# Nanobody substitutions against FliS

A glutamate on a helix of the target, the flagellar export chaperone FliS from Cellvibrionaceae, hydrogen-bonds to the backbone of the starting nanobody's CDR2 loop. All structures and outcomes here come from computation, not measurement.

Target: MSIAVTQAAVTMEDAGEELTPHQVIQLLLDGALERLDQAALQLRCGREQEAGKLMGKAIGIINGLRESLDFDRGGEMAVKLDTLYGYLIRRLSEAEVDTGEFVLAESCKMLGELKAGWDDMAA

Starting nanobody: EVQLLESGGGLVQPGGSLRLSCAASGRTSGEAAMGWFRQAPGKGREFVATIGWYRSTTYYGDSVKGRFTISRDNSKNTAYLQMNSLRAEDTAVYYCAAIVFPESGVVSGNINAYWGQGTQVTVSS

The two are predicted to dock like this:
């Protein structure tokens, strides 16, 4: 690996110290939604491989949100979010070409409602 | 890997305006959320603004809301920060960031980014 490529990659750092936990979750939810929206567009355009890659990236983000849940502090809400995230991961993972658009629309709606509620909460 | 090049910094009088640019290149740079952070002398890096990849959803730090506007041009893979009504407290090195999501989803404040080298903005009364 060349020194120039290594120097460019070495500028990657933890940005989370400059963000609040509320903002981190906002970015993750938005990132997942953007990938699901774009996956739906790619699927409508017949680009199934690109749609699948985007769905995979969204699943990764949603799994990260799920793994970060604090059941001690979150109580029943954490349990409900865990169930929601598990449902989304399962639906997206099992999606087929003929059901993919419906699964993506359902997932965007559910996750979008979650994000809207998250954005309305006090930081 | 992503490379970021900031430009547009400089010296400006209070009440003035500047427009910062951040050109991104390299693999996956077109899919990153883009942001601006700043660091004043003797202080930590402070969040300024981010803009999403596809939906172009924007978020702003409280100290800049209403004065700064982030935008992006995906055909040029470039993000912009329009800074209006500048104040002395806006003096800082401004860093462009390309936001990277963690693969395993650690959400305890650990979002990684590729960072530019920074561009100086000085607001002098």
């Amino acid at each position: 690996m060349s020194i120039a490529v290594t120097q460019a990659a070495v500028t990657m750092e933890d940005a989370g110290e400059e963000l609040t936990p509320h903002q981190v979750i906002q970015l993750l939810l938005d990132g997942a939604l953007e990938r699901l929206d774009q996956a739906a567009l790619q699927l409508r355009c017949g680009r199934e491989q690109e749609a699948g890659k985007l769905m995979g990236k969204a699943i990764g983000i949603i799994n990260g949100l799920r793994e970060s849940l604090d059941f001690d502090r979150g109580g029943e809400m954490a349990v409900k979010l865990d169930t929601l995230y598990g449902y989304l991961i399962r639906r997206l993972s099992e999606a087929e070409v003929d059901t993919g658009e419906f699964v993506l629309a359902e997932s965007c709606k559910m996750l979008g409602e979650l994000k809207a509620g998250w954005d309305d909460m006090a930081a | 890997e992503v490379q970021l090049l900031e430009s547009g910094g400089g010296l400006v009088q209070p009440g003035g305006s500047l427009r910062l640019s951040c050109a991104a290149s390299g693999r996956t740079s077109g899919e990153a959320a883009m942001g601006w952070f700043r660091q004043a002398p003797g202080k930590g890096r402070e969040f300024v603004a981010t803009i999403g990849w596809y939906r172009s959803t924007t978020y702003y730090g409280d100290s800049v809301k209403g004065r700064f506007t982030i935008s992006r041009d995906n055909s040029k893979n470039t993000a912009y920060l329009q800074m209006n009504s500048l104040r002395a407290e806006d003096t800082a090195v401004y860093y462009c960031a390309a936001i990277v999501f963690p693969e395993s989803g650690v959400v305890s404040g650990n979002i990684n980014a590729y960072w530019g080298q920074g561009t100086q903005v000085t607001v002098s009364s």

Numbering is sequential along each chain. Substitutions are always in the binder, and each variant is compared with the running best, initially the starting design.

## Tyr54→Lys, Asn110→Tyr

Q: What follows from moving a tyrosine from CDR2 to CDR3?

A: Predicted affinity falls sharply, and no reliable pose emerges. Binder Tyr54 lay against target Glu34, Asp37 and Gln38, while Asn110 only grazed target Asp14. Either substitution could be responsible.

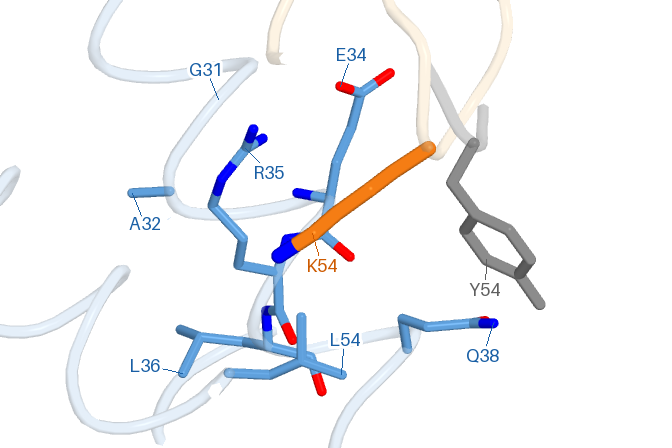
Tyr54→Lys overlaid on the earlier pose near target Glu34 and Gln38, with the old side chain gray, the new orange and target residues blue. Here and below, any dashes link polar atoms that lie close in one sampled model; the text follows the consensus of the predictions, so the two can differ.

## Val100→Thr, Phe101→His, Ser104→Gln

Q: How does a more polar CDR3 fare?

A: The modelled interaction gets weaker. Binder His101 keeps phenylalanine's contacts with target Leu27, Leu28, Gly31 and Ile61 but loses Arg35. A polar ring may suit this greasy patch less well, though the other substitutions, which add little contact, could contribute.

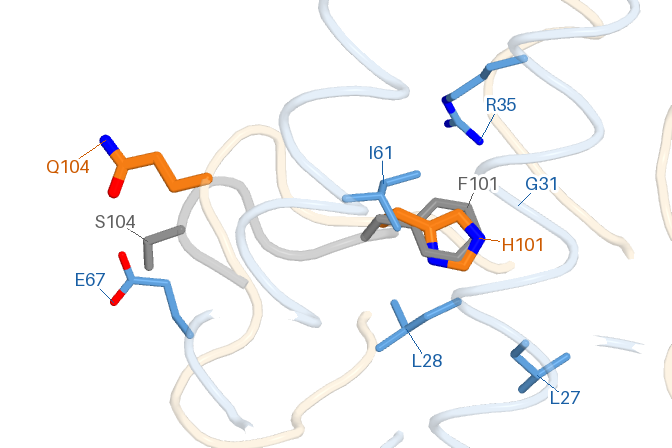
Phe101→His and Ser104→Gln, with target Leu27, Leu28 and Ile61.

## Val100→Leu, Ala113→Arg

Q: What do these larger CDR3 side chains do?

A: By the model, binding becomes far less likely. Binder Val100 had no stable contact, and Ala113 paired its backbone with target Glu13. Without a dependable new pose, the cause stays unclear.

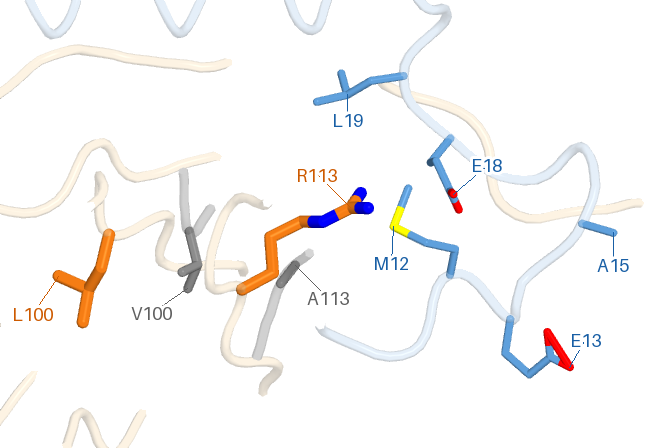
Ala113→Arg and Val100→Leu, with target Met12, Glu13 and Leu19.

## Thr57→Lys, Tyr114→Ile

Q: How does lysine in CDR2 combine with isoleucine in CDR3?

A: Predicted affinity drops steeply, leaving no trustworthy pose. Binder Thr57 hydrogen-bonded to target Asp30, and Tyr114 rested on target Met12. Losing either could matter.

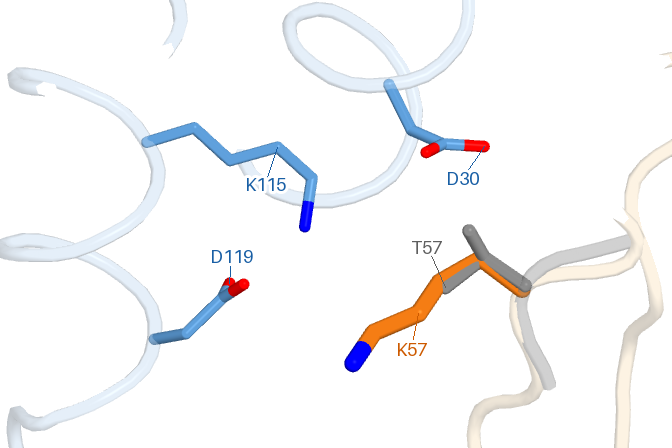
Thr57→Lys, with target Asp30, Lys115 and Asp119.

## Thr57→Glu, Phe101→Leu

Q: What about an acid in CDR2 and leucine in CDR3?

A: The modelled interaction weakens, and the pose shifts. Binder Glu57 forms a salt bridge with target Lys115, but trades the hydrogen bond to target Asp30 for a possibly repulsive pairing of like charges. Binder Leu101 keeps the hydrophobic contacts but loses target Arg35.

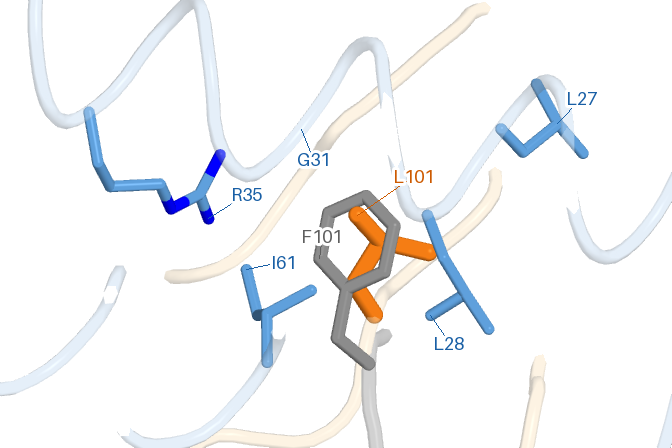
Phe101→Leu, with target Leu27, Leu28, Arg35 and Ile61.

## Thr57→Ser, Val107→Ile, Tyr114→Ile

Q: What happens with serine in CDR2 and two isoleucines in CDR3?

A: The variant is much less likely to bind, by the model, and its pose is uncertain. Serine retains a hydroxyl that might reach target Asp30, and binder Val107 had no lasting contact. Tyr114→Ile, again removing the ring from target Met12, is suspect but never tested alone.

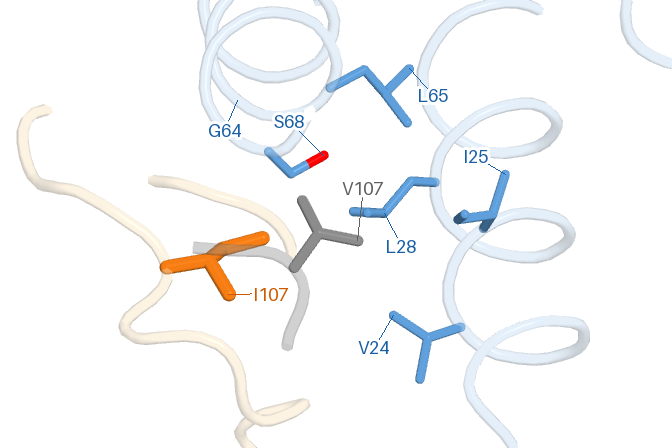
Val107→Ile overlaid on the earlier pose, near target Val24, Leu28 and Gly64.

## Gly52→Lys, Tyr59→Asn, Ser104→His

Q: How does remodelling both ends of CDR2, plus one CDR3 position, turn out?

A: Predicted affinity plunges, with no credible pose. Binder Tyr59 lay along target Gln26 and Leu27 and hydrogen-bonded to target Lys115, a reach asparagine probably lacks. Lysine may also crowd the spot where binder Gly52 skimmed target Asp30 and Glu34.

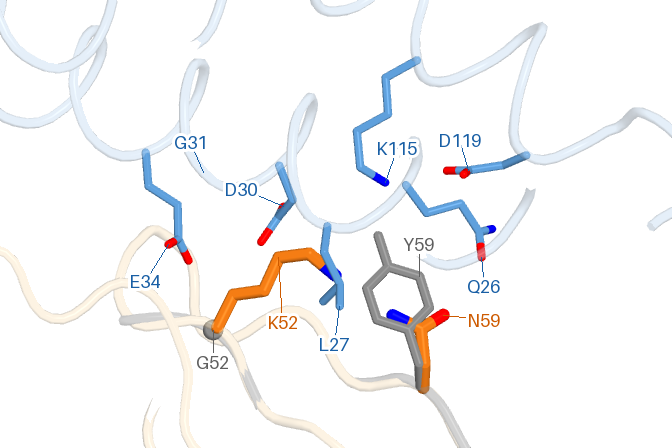
Tyr59→Asn and Gly52→Lys overlaid on the earlier pose, near target Gln26, Asp30 and Lys115.

## Phe101→Asn, Asn112→Thr, Ala113→Thr

Q: What comes of small polar residues along CDR3?

A: The modelled interaction becomes far weaker, and no pose is convincing. Asparagine plausibly covers target Leu27, Leu28 and Ile61 poorly. The threonines also alter the stretch that held target Met12, Glu13 and Asp14.

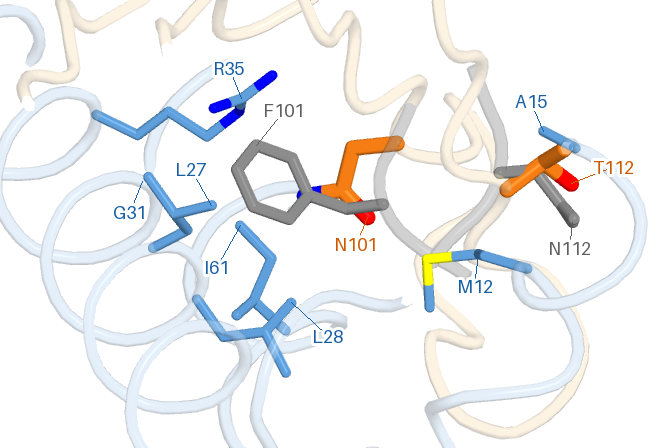
Phe101→Asn and Asn112→Thr, with target Met12, Leu28 and Ile61.

## Asn110→Leu, Ala113→Tyr

Q: What do leucine and tyrosine do late in CDR3?

A: Predicted affinity rises, making this the running best. The pose shifts, and binder position 110, once barely engaged, nestles against target Met12, Val24, Leu28, Gly64 and Ser68. Binder Tyr113 exchanges the backbone bond to target Glu13 for packing on target Leu19. Burying hydrophobic surface probably helps, though the substitutions share the credit.

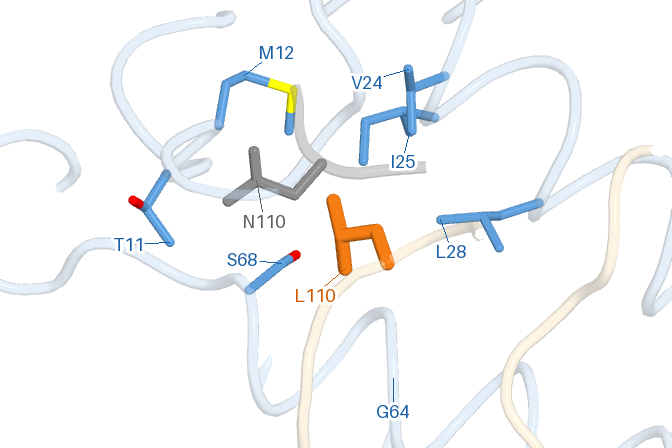
Asn110→Leu, with the old binder overlaid on the new pose, near target Val24, Leu28 and Gly64.

## Trp53→Ala, Phe101→Leu

Q: What if CDR2 and CDR3 each give up an aromatic ring?

A: The modelled interaction strengthens, and both substitutions are carried forward. Binder Trp53 by now only brushed target Glu34, to which Ala53 makes a backbone hydrogen bond. Binder Ser56 gains bonds to target Asp30 and Glu34, while position 101's contacts narrow to target Ile61. Phe101→Leu earlier accompanied a loss, so its effect may depend on context.

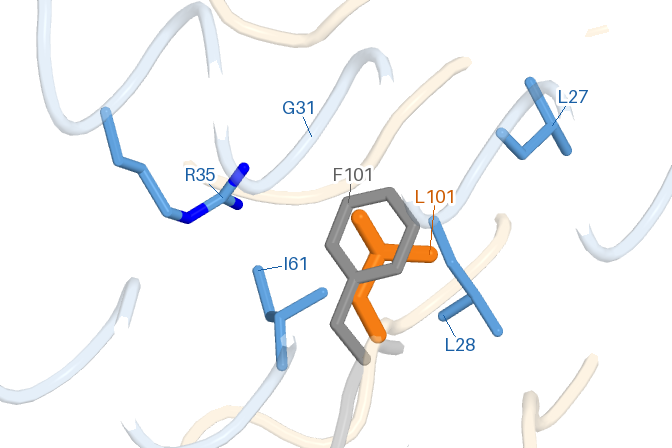
Phe101→Leu, with target Leu28, Gly31 and Ile61.

## Ser56→Arg, Tyr113→Gln

Q: How do arginine in CDR2 and glutamine in CDR3 compare?

A: Binding is less likely, by the model, and the pose moves. Binder Arg56 loses serine's bonds to target Asp30 and Glu34 despite its complementary charge. Binder Gln113 gives up tyrosine's packing on target Glu18 and Leu19 and its bond to the latter's backbone.

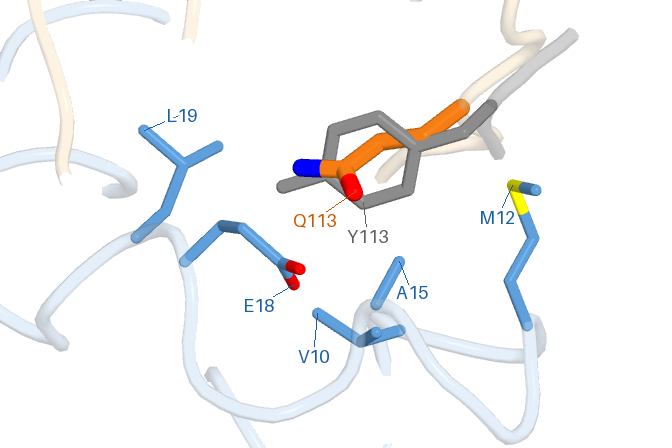
Tyr113→Gln, with target Ala15, Glu18 and Leu19.

## Tyr54→Val, Ile99→Phe, Tyr113→Trp

Q: What follows from shrinking one CDR2 residue and enlarging two in CDR3?

A: Predicted affinity falls a long way, and no reliable pose remains. Larger rings may not fit where binder Ile99 met target Leu27 and binder Tyr113 met target Leu19. Valine also removes the ring beside target Glu34.

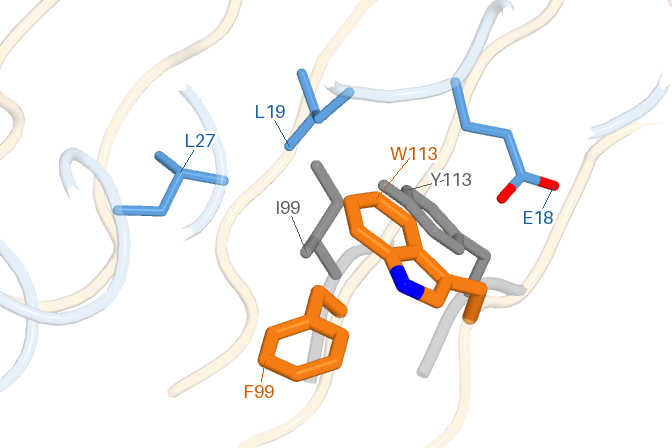
Tyr113→Trp and Ile99→Phe overlaid on the earlier pose, near target Glu18, Leu19 and Leu27.

## Gly52→Thr, Pro102→Asn, Gly109→Asn

Q: What happens when polar residues replace glycines and a proline in CDR2 and CDR3?

A: The model rates binding more likely, so this becomes the running best. Binder Thr52 rests on target Asp30 and hydrogen-bonds to target Glu34, while binder Ser56 loses its bonds to them and Arg55 regains a salt bridge with target Asp37. Binder Asn102 loses proline's hold on target Leu28 and Ile61, and Asn109 makes no stable contact. Threonine is the likeliest contributor, but is not isolated.

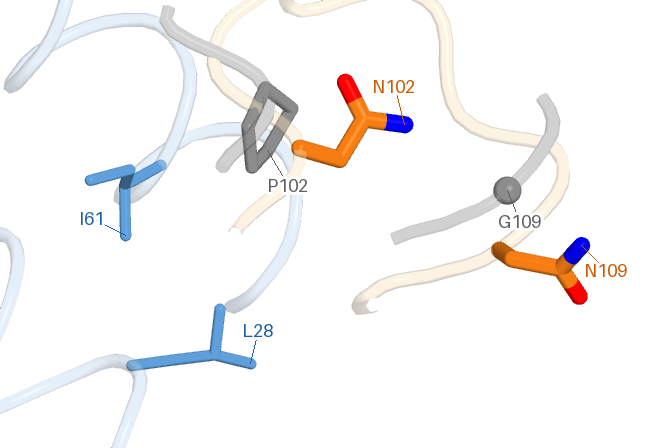
Pro102→Asn and Gly109→Asn, with target Leu28 and Ile61.

## Tyr54→Arg, Leu101→Gly, Tyr113→Met

Q: What results from these more flexible residues in CDR2 and CDR3?

A: The modelled interaction weakens greatly, leaving the pose unresolved. Glycine has no side chain to cover target Leu28 and Ile61, methionine lacks tyrosine's hydroxyl for the target Leu19 backbone, and arginine replaces the ring beside target Glu34. Any could contribute.

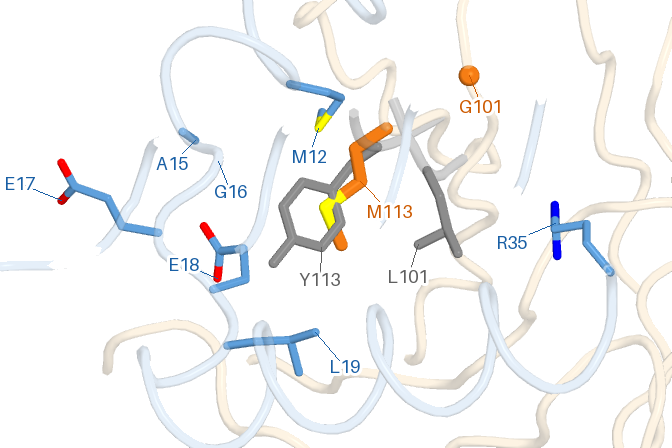
Tyr113→Met and Leu101→Gly overlaid on the earlier pose, near target Glu18, Leu19 and Arg35.

## Ala53→Leu, Leu101→Ile, Val107→Arg

Q: How does a bulkier CDR2 fare alongside these CDR3 substitutions?

A: Predicted affinity falls. Binder Leu53 adds no real contact, Ile101 trades target Gly31 for Leu27, and binder Arg107 keeps target Glu67 but loses Gly64. Binder Tyr54 and Arg55 lose their backbone bonds to target Glu34, suggesting that CDR2 sits less well.

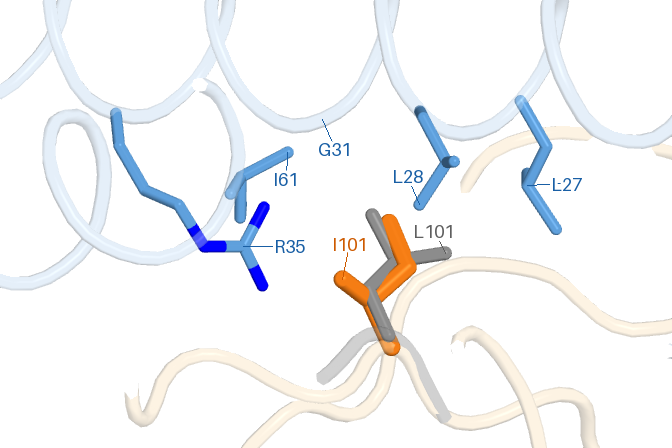
Leu101→Ile, with target Leu27, Leu28 and Ile61.

## Tyr54→Gly, Val107→Ser

Q: What does trimming a side chain in both CDR2 and CDR3 do?

A: Predicted affinity holds about level, and the running best stays. Binder Gly54 only grazes target Glu34, and binder Ser107 leaves target Gly64 and Glu67. New bonds from binder Thr52 and Arg55 to target Asp30 may compensate. The ring at binder position 54 therefore looks dispensable here, and its loss alone may not explain earlier drops.

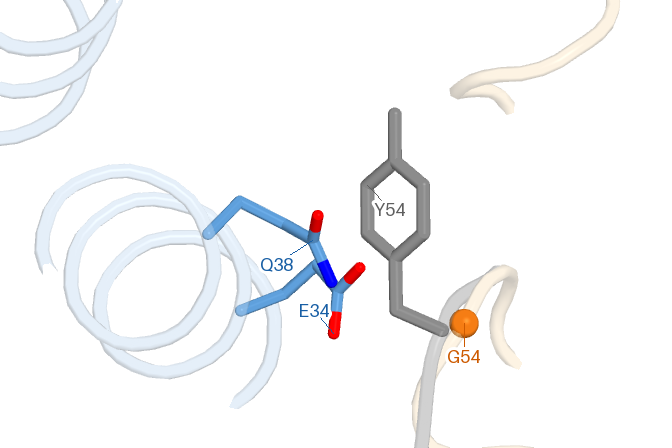
Tyr54→Gly, with target Glu34 and Gln38.

## What the target wants

The overall best carries Gly52→Thr, Trp53→Ala, Phe101→Leu, Pro102→Asn, Gly109→Asn, Asn110→Leu and Ala113→Tyr. Its predicted affinity is far above the start's, with a confidently modelled interface.

Final nanobody: EVQLLESGGGLVQPGGSLRLSCAASGRTSGEAAMGWFRQAPGKGREFVATITAYRSTTYYGDSVKGRFTISRDNSKNTAYLQMNSLRAEDTAVYYCAAIVLNESGVVSNLINYYWGQGTQVTVSS

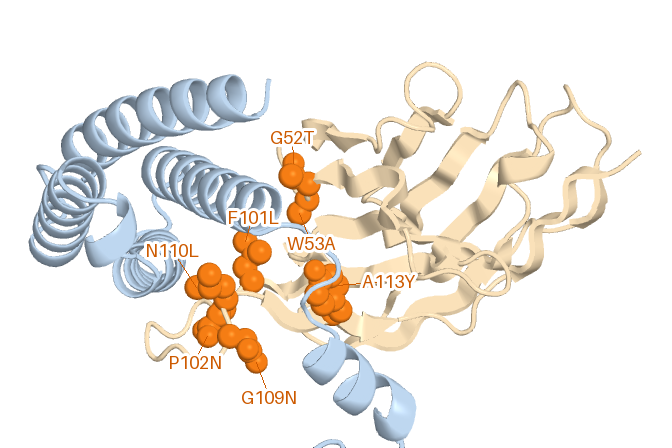
The final complex, with the target pale blue, the binder pale orange and substituted side chains as orange spheres.

The predictions favor leucines at binder positions 101 and 110, covering target Val24, Leu28, Ile61 and Gly64, and tyrosine at binder position 113 against the target's Glu18–Leu19 loop.

Along target Asp30, Glu34 and Asp37, they favor a small hydroxyl residue at binder position 52, alanine at 53, and retaining Arg55 and Tyr59. Binder Glu31 and Glu103 supply salt bridges to target Lys57 and Arg35, respectively.

The predictions argue against polar residues or glycine at binder position 101, replacing Tyr113, and adding long positive side chains to CDR2, acidic though the facing surface is. Because substitutions always came in groups, each preference is an inference.